Designing a minibinder against a Phytophthora elicitin

The surface this binder covers is mainly a helical stretch near the end of a Phytophthora elicitin, with a smaller patch from earlier in the chain beside it. The binder is a helical protein of 76 residues.

Target sequence: MRVTTAILISFAATVSAQELCDSSVSDPIVATLDNSALFSNCATAEIRVQTRVSSLFDVLQFTAKDLTIFCRASGCLSPVRDLVASIPPNCLIKYHGSNHNLSKEVTAIHDECMESNTAARKAAEDDMARYFLDI

Starting binder: SVFGMTKKMYKKLLKYVKKNKITEKELEKLIYKEFKEMLKDPEFFEYVVANPENLKLVAETIGIYAEELVKEIKKN

This is the structural model for those sequences.
């Protein structure tokens, strides 16, 4: 099936929805995202996959399993929370060769971390109750 | 530290048991309540969820403290 014509119609509608951030806004953000200092406190013993996290780009490449481990460390999650607060939400930023809604992507990472950590805490509570207590 | 927190829980509950007559069932509920509060601490949470052996070690430590607290209950 060849769908080239349908793509053109969809592209026109998409272009009207989003534009690039001004370079004076996006350039400092991109420099921060790839600065090795951003995740310098993220290398905890819980990251057994032995992935050194040196940039947001590394986090964007994680599998669900690796992301779950990443989320458990407060040194990893704190920079994500800071990025949610600092990245403008209504424009695209060119990052590693593609235009990204980085605000949306970082918010999705943060929300997934919150959900995963809540589930892990609940599981620990349930395991403790089963192991020692008849509650 | 993680095991410093469990020791603080033990000392807190030991004082409580010496001052109050409580049942073993009431003690169980207090211990579980304290464990849930400790899970709110990031260091404790990270340790407990890192692997199953860490939760098991915490549970074994709490179990030893619980046995000592039951002995104290039975003295009264």
């Amino acid at each position: 099936m060849r769908v080239t014509t349908a793509i053109l119609i969809s592209f026109a509608a998409t272009v009207s929805a989003q534009e690039l951030c001004d370079s004076s806004v996006s350039d400092p953000i991109v420099a921060t995202l790839d600065n090795s200092a951003l995740f310098s406190n993220c290398a905890t013993a819980e990251i057994r996959v032995q992935t050194r996290v040196s940039s947001l780009f590394d986090v964007l490449q994680f599998t669900a399993k690796d992301l779950t481990i990443f989320c458990r460390a407060s040194g990893c999650l704190s920079p994500v929370r800071d990025l949610v607060a600092s990245i403008p939400p209504n424009c695209l930023i060119k990052y590693h060769g593609s235009n990204h809604n980085l605000s949306k992507e970082v918010t999705a990472i943060h929300d997934e971390c919150m959900e995963s950590n809540t589930a892990a805490r609940k599981a620990a509570e349930d395991d403790m109750a089963r192991y020692f207590l008849d509650i | 530290s993680v095991f410093g927190m469990t020791k603080k829980m033990y000392k807190k509950l030991l004082k409580y048991v010496k001052k109050n007559k409580i049942t073993e069932k009431e003690l169980e509920k207090l211990i579980y309540k304290e464990f849930k509060e400790m899970l709110k601490d990031p260091e404790f949470f990270e340790y407990v969820v890192a692997n199953p052996e860490n939760l098991k070690l915490v549970a074994e430590t709490i179990g030893i403290y619980a046995e000592e607290l039951v002995k104290e209950i039975k003295k009264n």

Nothing here is measured in a lab: structures and outcomes alike are computer predictions. Each step makes one or two swaps in the running best, which at first is the starting binder. Swapped residues belong to the binder, and the residues they touch belong to the target.

Step 1. Problem: The binder's E46, in helix 3, rests on A73 and hydrogen-bonds to S74. Would the E46Q variant outcompete the running best for the target? Solution: Plausibly not; the prediction has them evenly matched, so the swap is dropped. Glutamine keeps A73 but loses the hydrogen bond, which suggests that neither that bond nor the negative charge is essential.

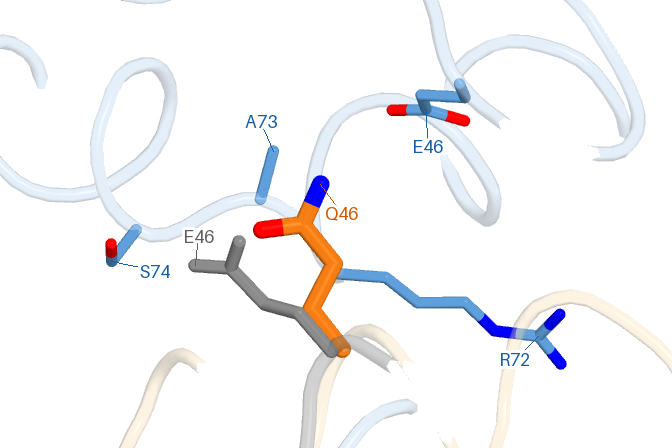
E46Q near the target's E46, R72, A73 and S74, with the old side chain gray, the new one orange and target residues blue. These views use one predicted model apiece and draw its polar contacts as dashes; the description keeps to bonds found in a majority of the models.

Step 2. Problem: K36, in helix 2, lies against E125. Does K36R improve binding, or is it a liability? Solution: Neither; it's predicted to be neutral and is not kept. Arginine also lies against E125, while the binder's Y32 shifts from E125 toward M128 and F132. One long, positive side chain seems as good as another here.

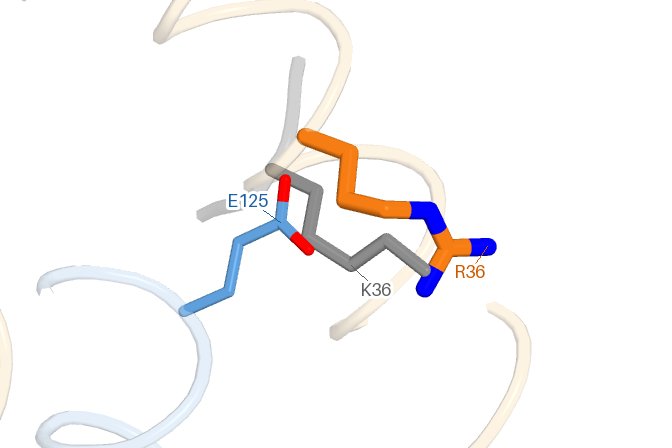
K36R beside the target's E125.

Step 3. Problem: K36H puts a shorter, ring-shaped side chain where lysine meets E125. Assuming this variant were built, would it beat the running best at binding the target? Solution: Probably not; they're modelled as even, and lysine stays. Histidine hydrogen-bonds to E125, but the binder's Y32 loses its bond to that residue's backbone, so the changes may cancel.

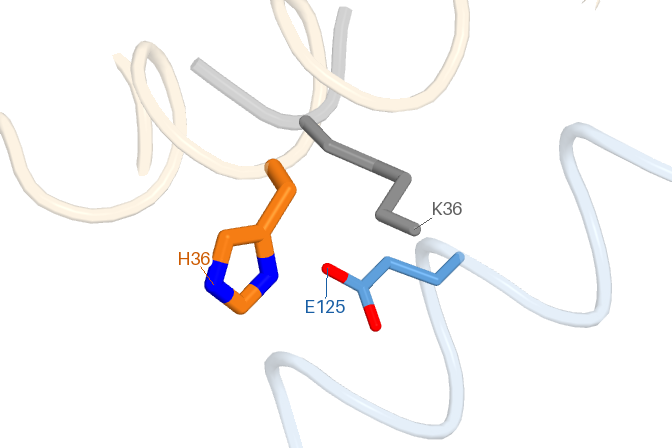
K36H beside the target's E125.

Step 4. Problem: E28, in helix 2, touches L133, and A59, in helix 4, touches M128 and Y131. Would a variant with E28Y and A59R outcompete the running best? Solution: Yes, by prediction it would, and it becomes the running best. Y28 settles against F132, while R59 keeps alanine's partners and adds a salt bridge to D127. Aromatic packing and charge pairing could both help, and this step cannot separate them.

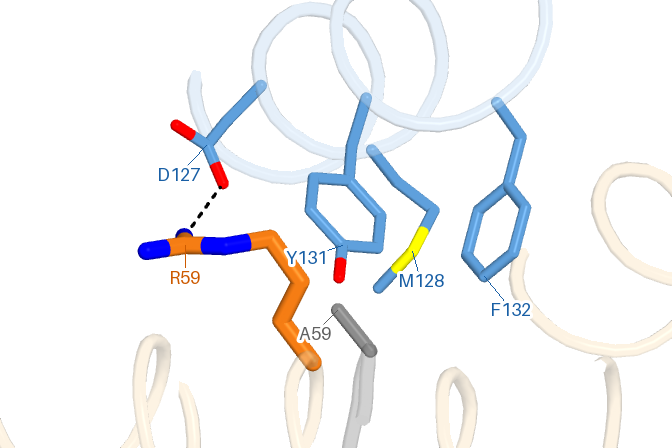
A59R with the target's D127, M128, Y131 and F132.

Step 5. Problem: In helix 2, Y32 covers E125, M128, A129 and L133, while L39 touches R121 and E125 and makes a backbone hydrogen bond to R121. Does Y32L with L39H improve binding, or is it a liability? Solution: It's a predicted liability and is discarded. L32 reaches only M128 and A129. H39 hydrogen-bonds to E125 but loses the backbone bond. Either the reduced coverage or the more polar residue at 39 could be responsible.

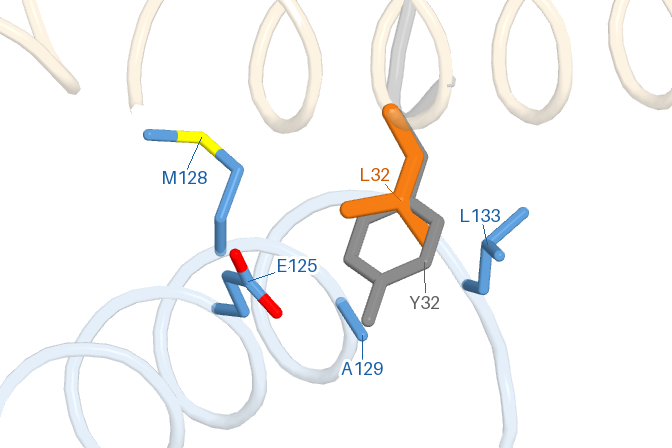
Y32L with the target's E125, M128, A129 and L133.

Step 6. Problem: Y28 rests on F132. V49, in helix 3, sits against R72 and A120, with a backbone hydrogen bond to R72. If built, would a variant with Y28K and V49Y beat the running best? Solution: Probably not; it's predicted to fall far short and is dropped. The binder no longer finds a reliable placement, so there are no new contacts to interpret. Tyrosine may be too bulky at 49, or lysine a poor partner for F132.

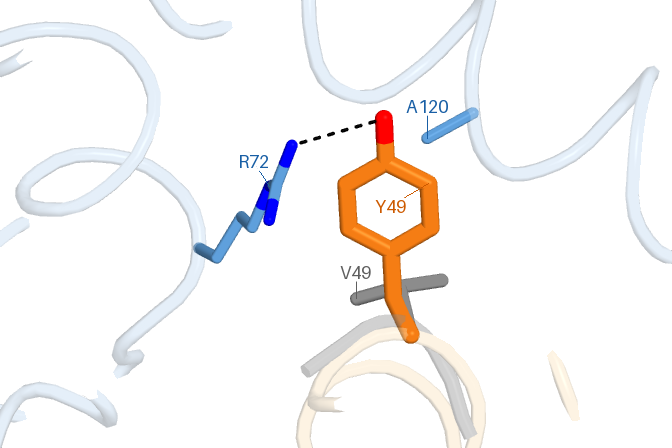
V49Y with the target's R72 and A120.

Step 7. Problem: V48, in helix 3, only grazes A124. Would the V48K variant outcompete the running best? Solution: No, it's expected to lose by a wide margin, and valine stays. Lysine finds no lasting partner on the target, and the binder's V49 and A66 lose their packing on R72 and F132. Valine may support the binder's own helix packing, which a long, charged side chain would disturb.

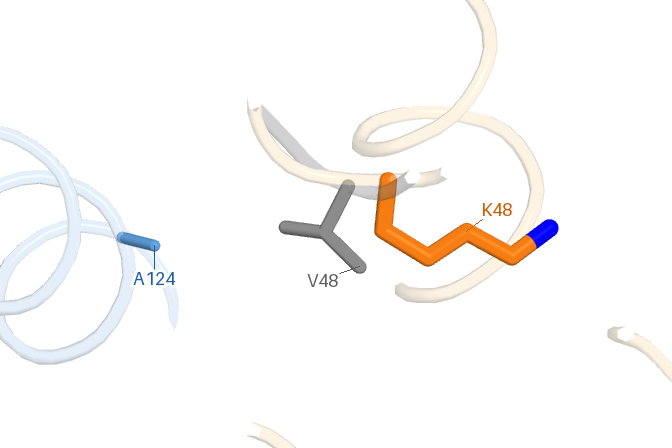
V48K near the target's A124.

Step 8. Problem: Y32L now comes alone, replacing the ring that covers E125, M128, A129 and L133. Does it improve binding, or is it a liability? Solution: Neither; it's computed to be neutral, and tyrosine stays. Leucine lies on M128, A129 and F132, so a smaller hydrophobic residue apparently suffices. This points to L39H, alone or in combination, as the trouble in step 5.

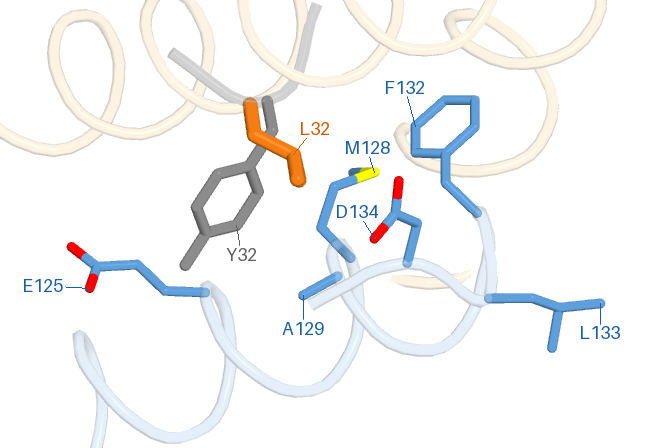
Y32L with the target's E125, M128, A129, F132, L133 and D134.

Step 9. Problem: V48 grazes A124, and I62, in helix 4, rests on F132. Assuming a variant with V48W and I62V were built, would it beat the running best? Solution: Probably not; it falls short in the prediction and is set aside. W48 reaches M128 and V62 still meets F132, but the binder's I31 and A66 both come away from F132. A bulkier 48 or a smaller 62 may unsettle the cluster around that ring.

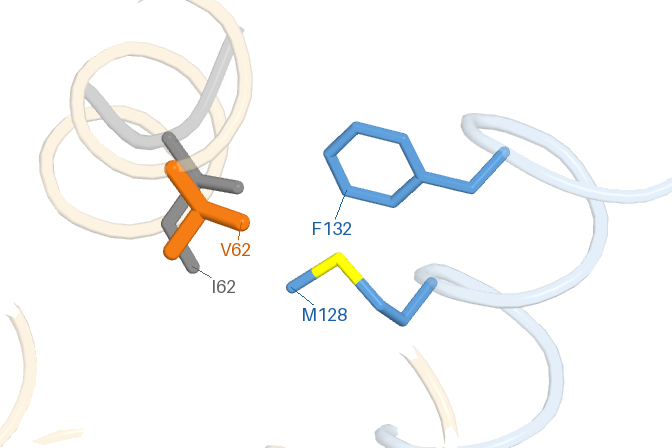
I62V with the target's M128 and F132.

Step 10. Problem: F45, in helix 3, spreads across N117, A120 and R121, and I62 touches F132. Would a variant with F45T and I62L outcompete the running best? Solution: No, the modelled variant would lose, so neither swap is kept. L62 holds F132 and adds M128, whereas T45 merely brushes R121. Losing the broad aromatic face is the likelier cost, though it is not tested alone.

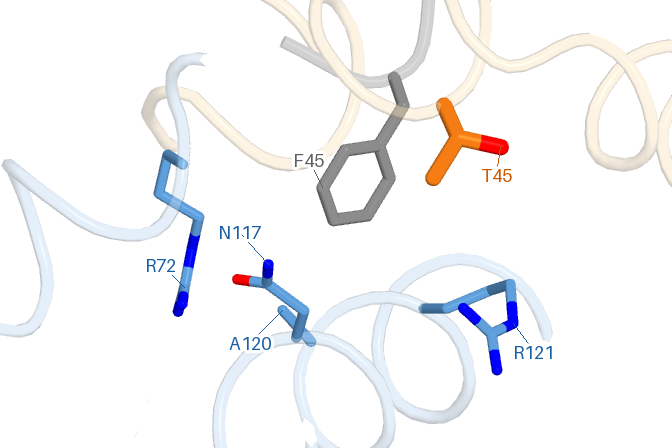
F45T with the target's R72, N117, A120 and R121.

Step 11. Problem: The binder's E46 touches A73 and hydrogen-bonds to S74, while V49 sits against R72 and A120. Does E46Q with V49T improve binding, or is it a liability? Solution: It improves predicted binding, and both swaps enter the running best. Q46 lies on R72 and A73 and hydrogen-bonds to the backbone of A43. T49, about the size of valine, keeps A120 and hydrogen-bonds to R72. E46Q was neutral on the starting binder, so threonine or the combination probably matters.

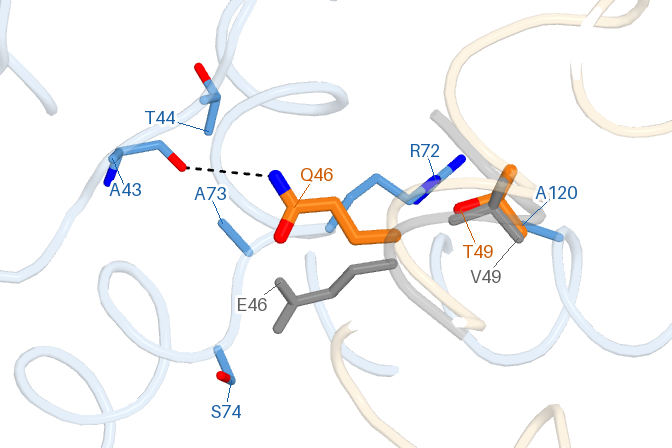
E46Q and V49T with the target's A43, T44, R72, A73, S74 and A120.

Step 12. Problem: F45 now touches R72, N117 and R121. R59 forms its salt bridge with D127 and lies on M128 and Y131. If built, would a variant with F45M and R59Q beat the running best? Solution: Probably not; it's expected to fall far short and is dropped. M45 touches N117 and A120 but leaves R72 and R121, and Q59 replaces the salt bridge with a hydrogen bond. Both changes may weaken the interface.

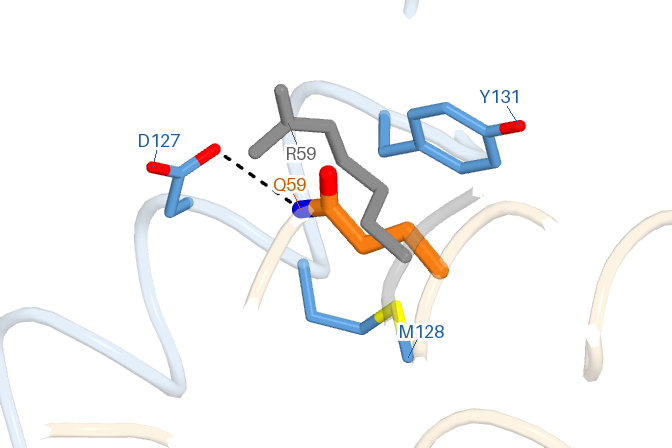
R59Q with the target's D127, M128 and Y131.

Step 13. Problem: T6, in helix 1, has no regular contact with the target, while R59 engages D127, M128 and Y131. Would a variant with T6M and R59F outcompete the running best? Solution: No, it's predicted to lose and is not kept. M6 also stays clear of the target. F59 touches the same residues as arginine but cannot pair with the charge of D127, which is the likelier explanation.

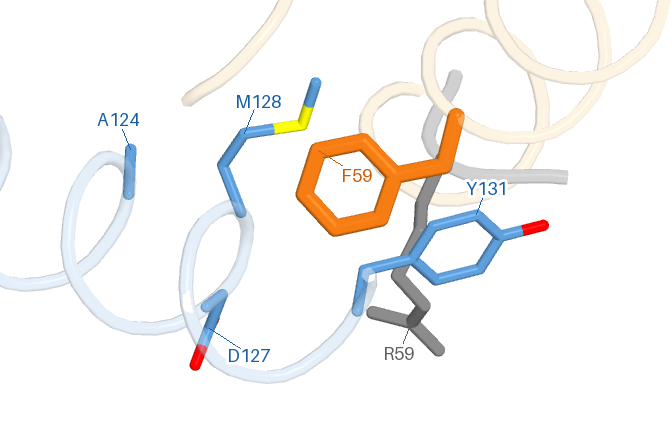
R59F with the target's A124, D127, M128 and Y131.

Step 14. Problem: F35, in helix 2, covers A124 and M128, and R59 engages D127, M128 and Y131. Does F35E with R59K improve binding, or is it a liability? Solution: It's a large predicted liability and is discarded. K59 preserves the salt bridge and Y131 but leaves M128. E35 puts a negative charge against the nonpolar M128 and F132, which is probably costly, though lysine may share the blame.

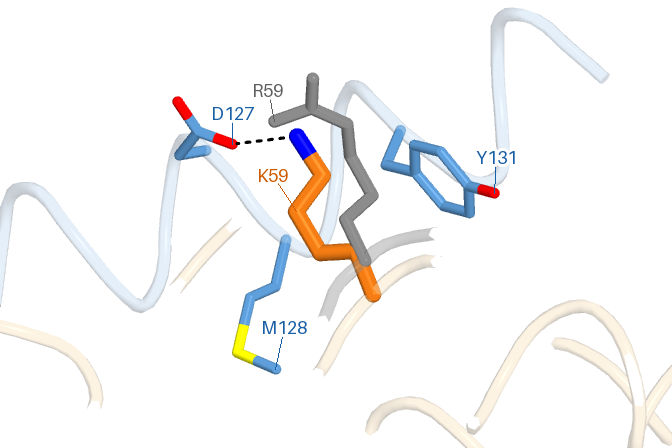
R59K with the target's D127, M128 and Y131.

Step 15. Problem: R59 pairs with D127 and lies on M128 and Y131, while A66, also in helix 4, just reaches F132. If built, would a variant with R59N and A66S beat the running best? Solution: Probably not; it's computed to fall short, so the running best stands. N59 hydrogen-bonds to D127 and keeps Y131 but loses M128, and S66 rests on F132. Asparagine may lack the needed reach and charge, and serine may suit the ring poorly.

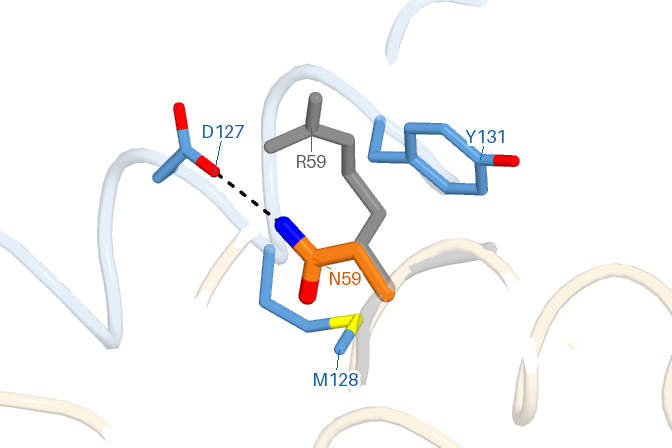
R59N with the target's D127, M128 and Y131.

Step 16. Problem: K36 lies against E125, and R59 engages D127, M128 and Y131. Would a variant with K36R and R59Y outcompete the running best? Solution: No, by prediction it would lose, and it is dropped. R36 gains a salt bridge to E125, while Y59 keeps M128 and Y131 but leaves D127. Since K36R was neutral in step 2, the loss probably comes from position 59.

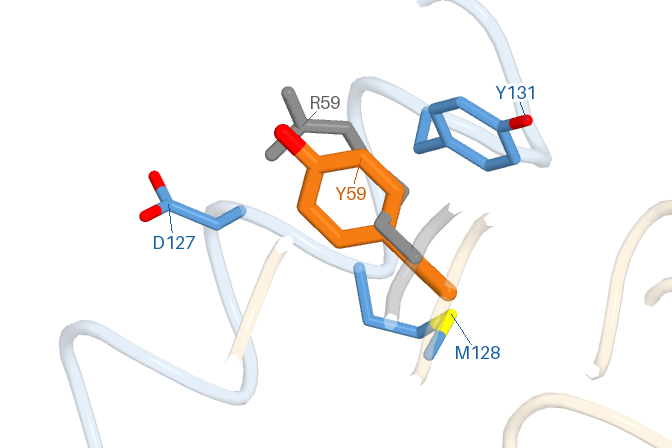
R59Y with the target's D127, M128 and Y131.

Step 17. Problem: A50, in helix 3, lightly touches the target's E46. Does A50S improve binding, or is it a liability? Solution: It improves predicted binding and joins the running best. Serine brushes R72 instead. A hydroxyl may suit this polar edge, but such faint contact does not explain the gain.

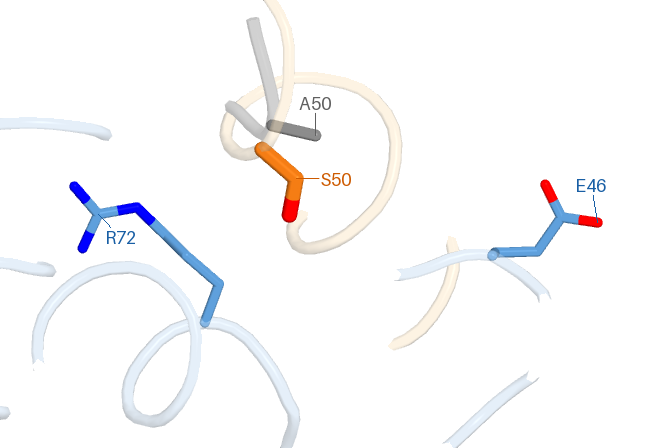
A50S near the target's E46 and R72.

Step 18. Problem: K29, in helix 2, grazes L133. Assuming the K29R variant were built, would it beat the running best? Solution: Probably not; they're modelled as even, and lysine stays. Arginine grazes L133 too, so this position seems peripheral. The binder's T49 gains hydrogen bonds to R72, with no evident benefit.

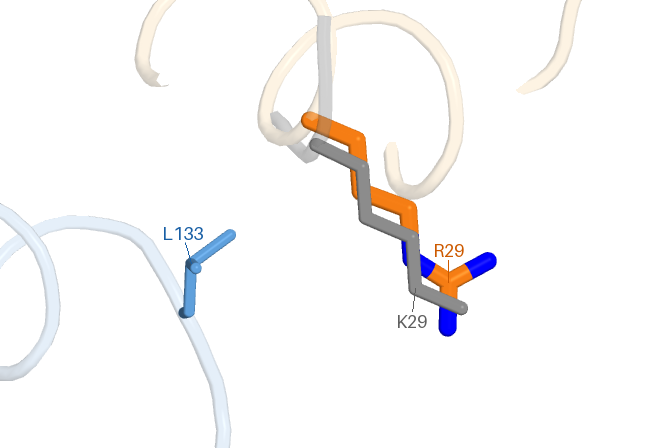
K29R near the target's L133.

The overall best is the design from step 17. It carries E28Y, E46Q, V49T, A50S and A59R, has a confidently modelled interface, and is predicted to bind far better than the starting binder.

Final binder: SVFGMTKKMYKKLLKYVKKNKITEKELYKLIYKEFKEMLKDPEFFQYVTSNPENLKLVRETIGIYAEELVKEIKKN

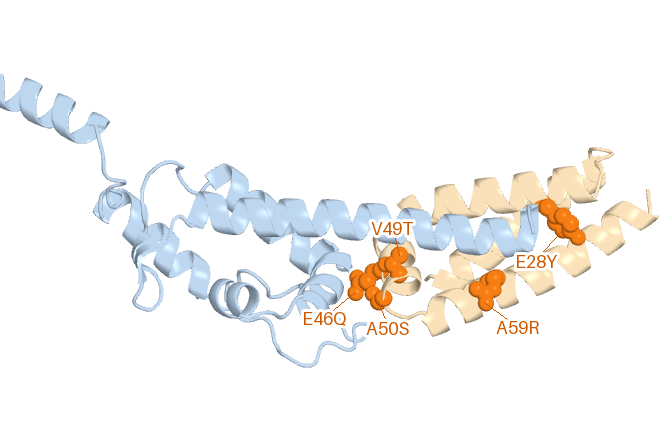
The final complex, with the target pale blue, the binder pale orange and side chains that differ from the start shown as orange spheres.

On this target, the predictions favor hydrophobic cover for M128 and F132, supplied by the binder's Y28, I31, Y32, F35, I62 and A66, with leucine also acceptable at 32. They favor arginine at binder position 59, long enough to lie on the target's M128 and Y131 and charged to pair with D127. Near the target's R72, they favor an aromatic F45 and the neutral, polar Q46, T49 and S50. Binder position 36 accepts lysine, arginine or histidine beside the target's E125.

The clearest thing to avoid in the binder is lysine in place of the small, nonpolar V48. The predictions also lean against glutamate at 35, histidine at 39, bulky rings at 48 or 49, and giving up Y28, F45 or R59, though those warnings all come from paired swaps.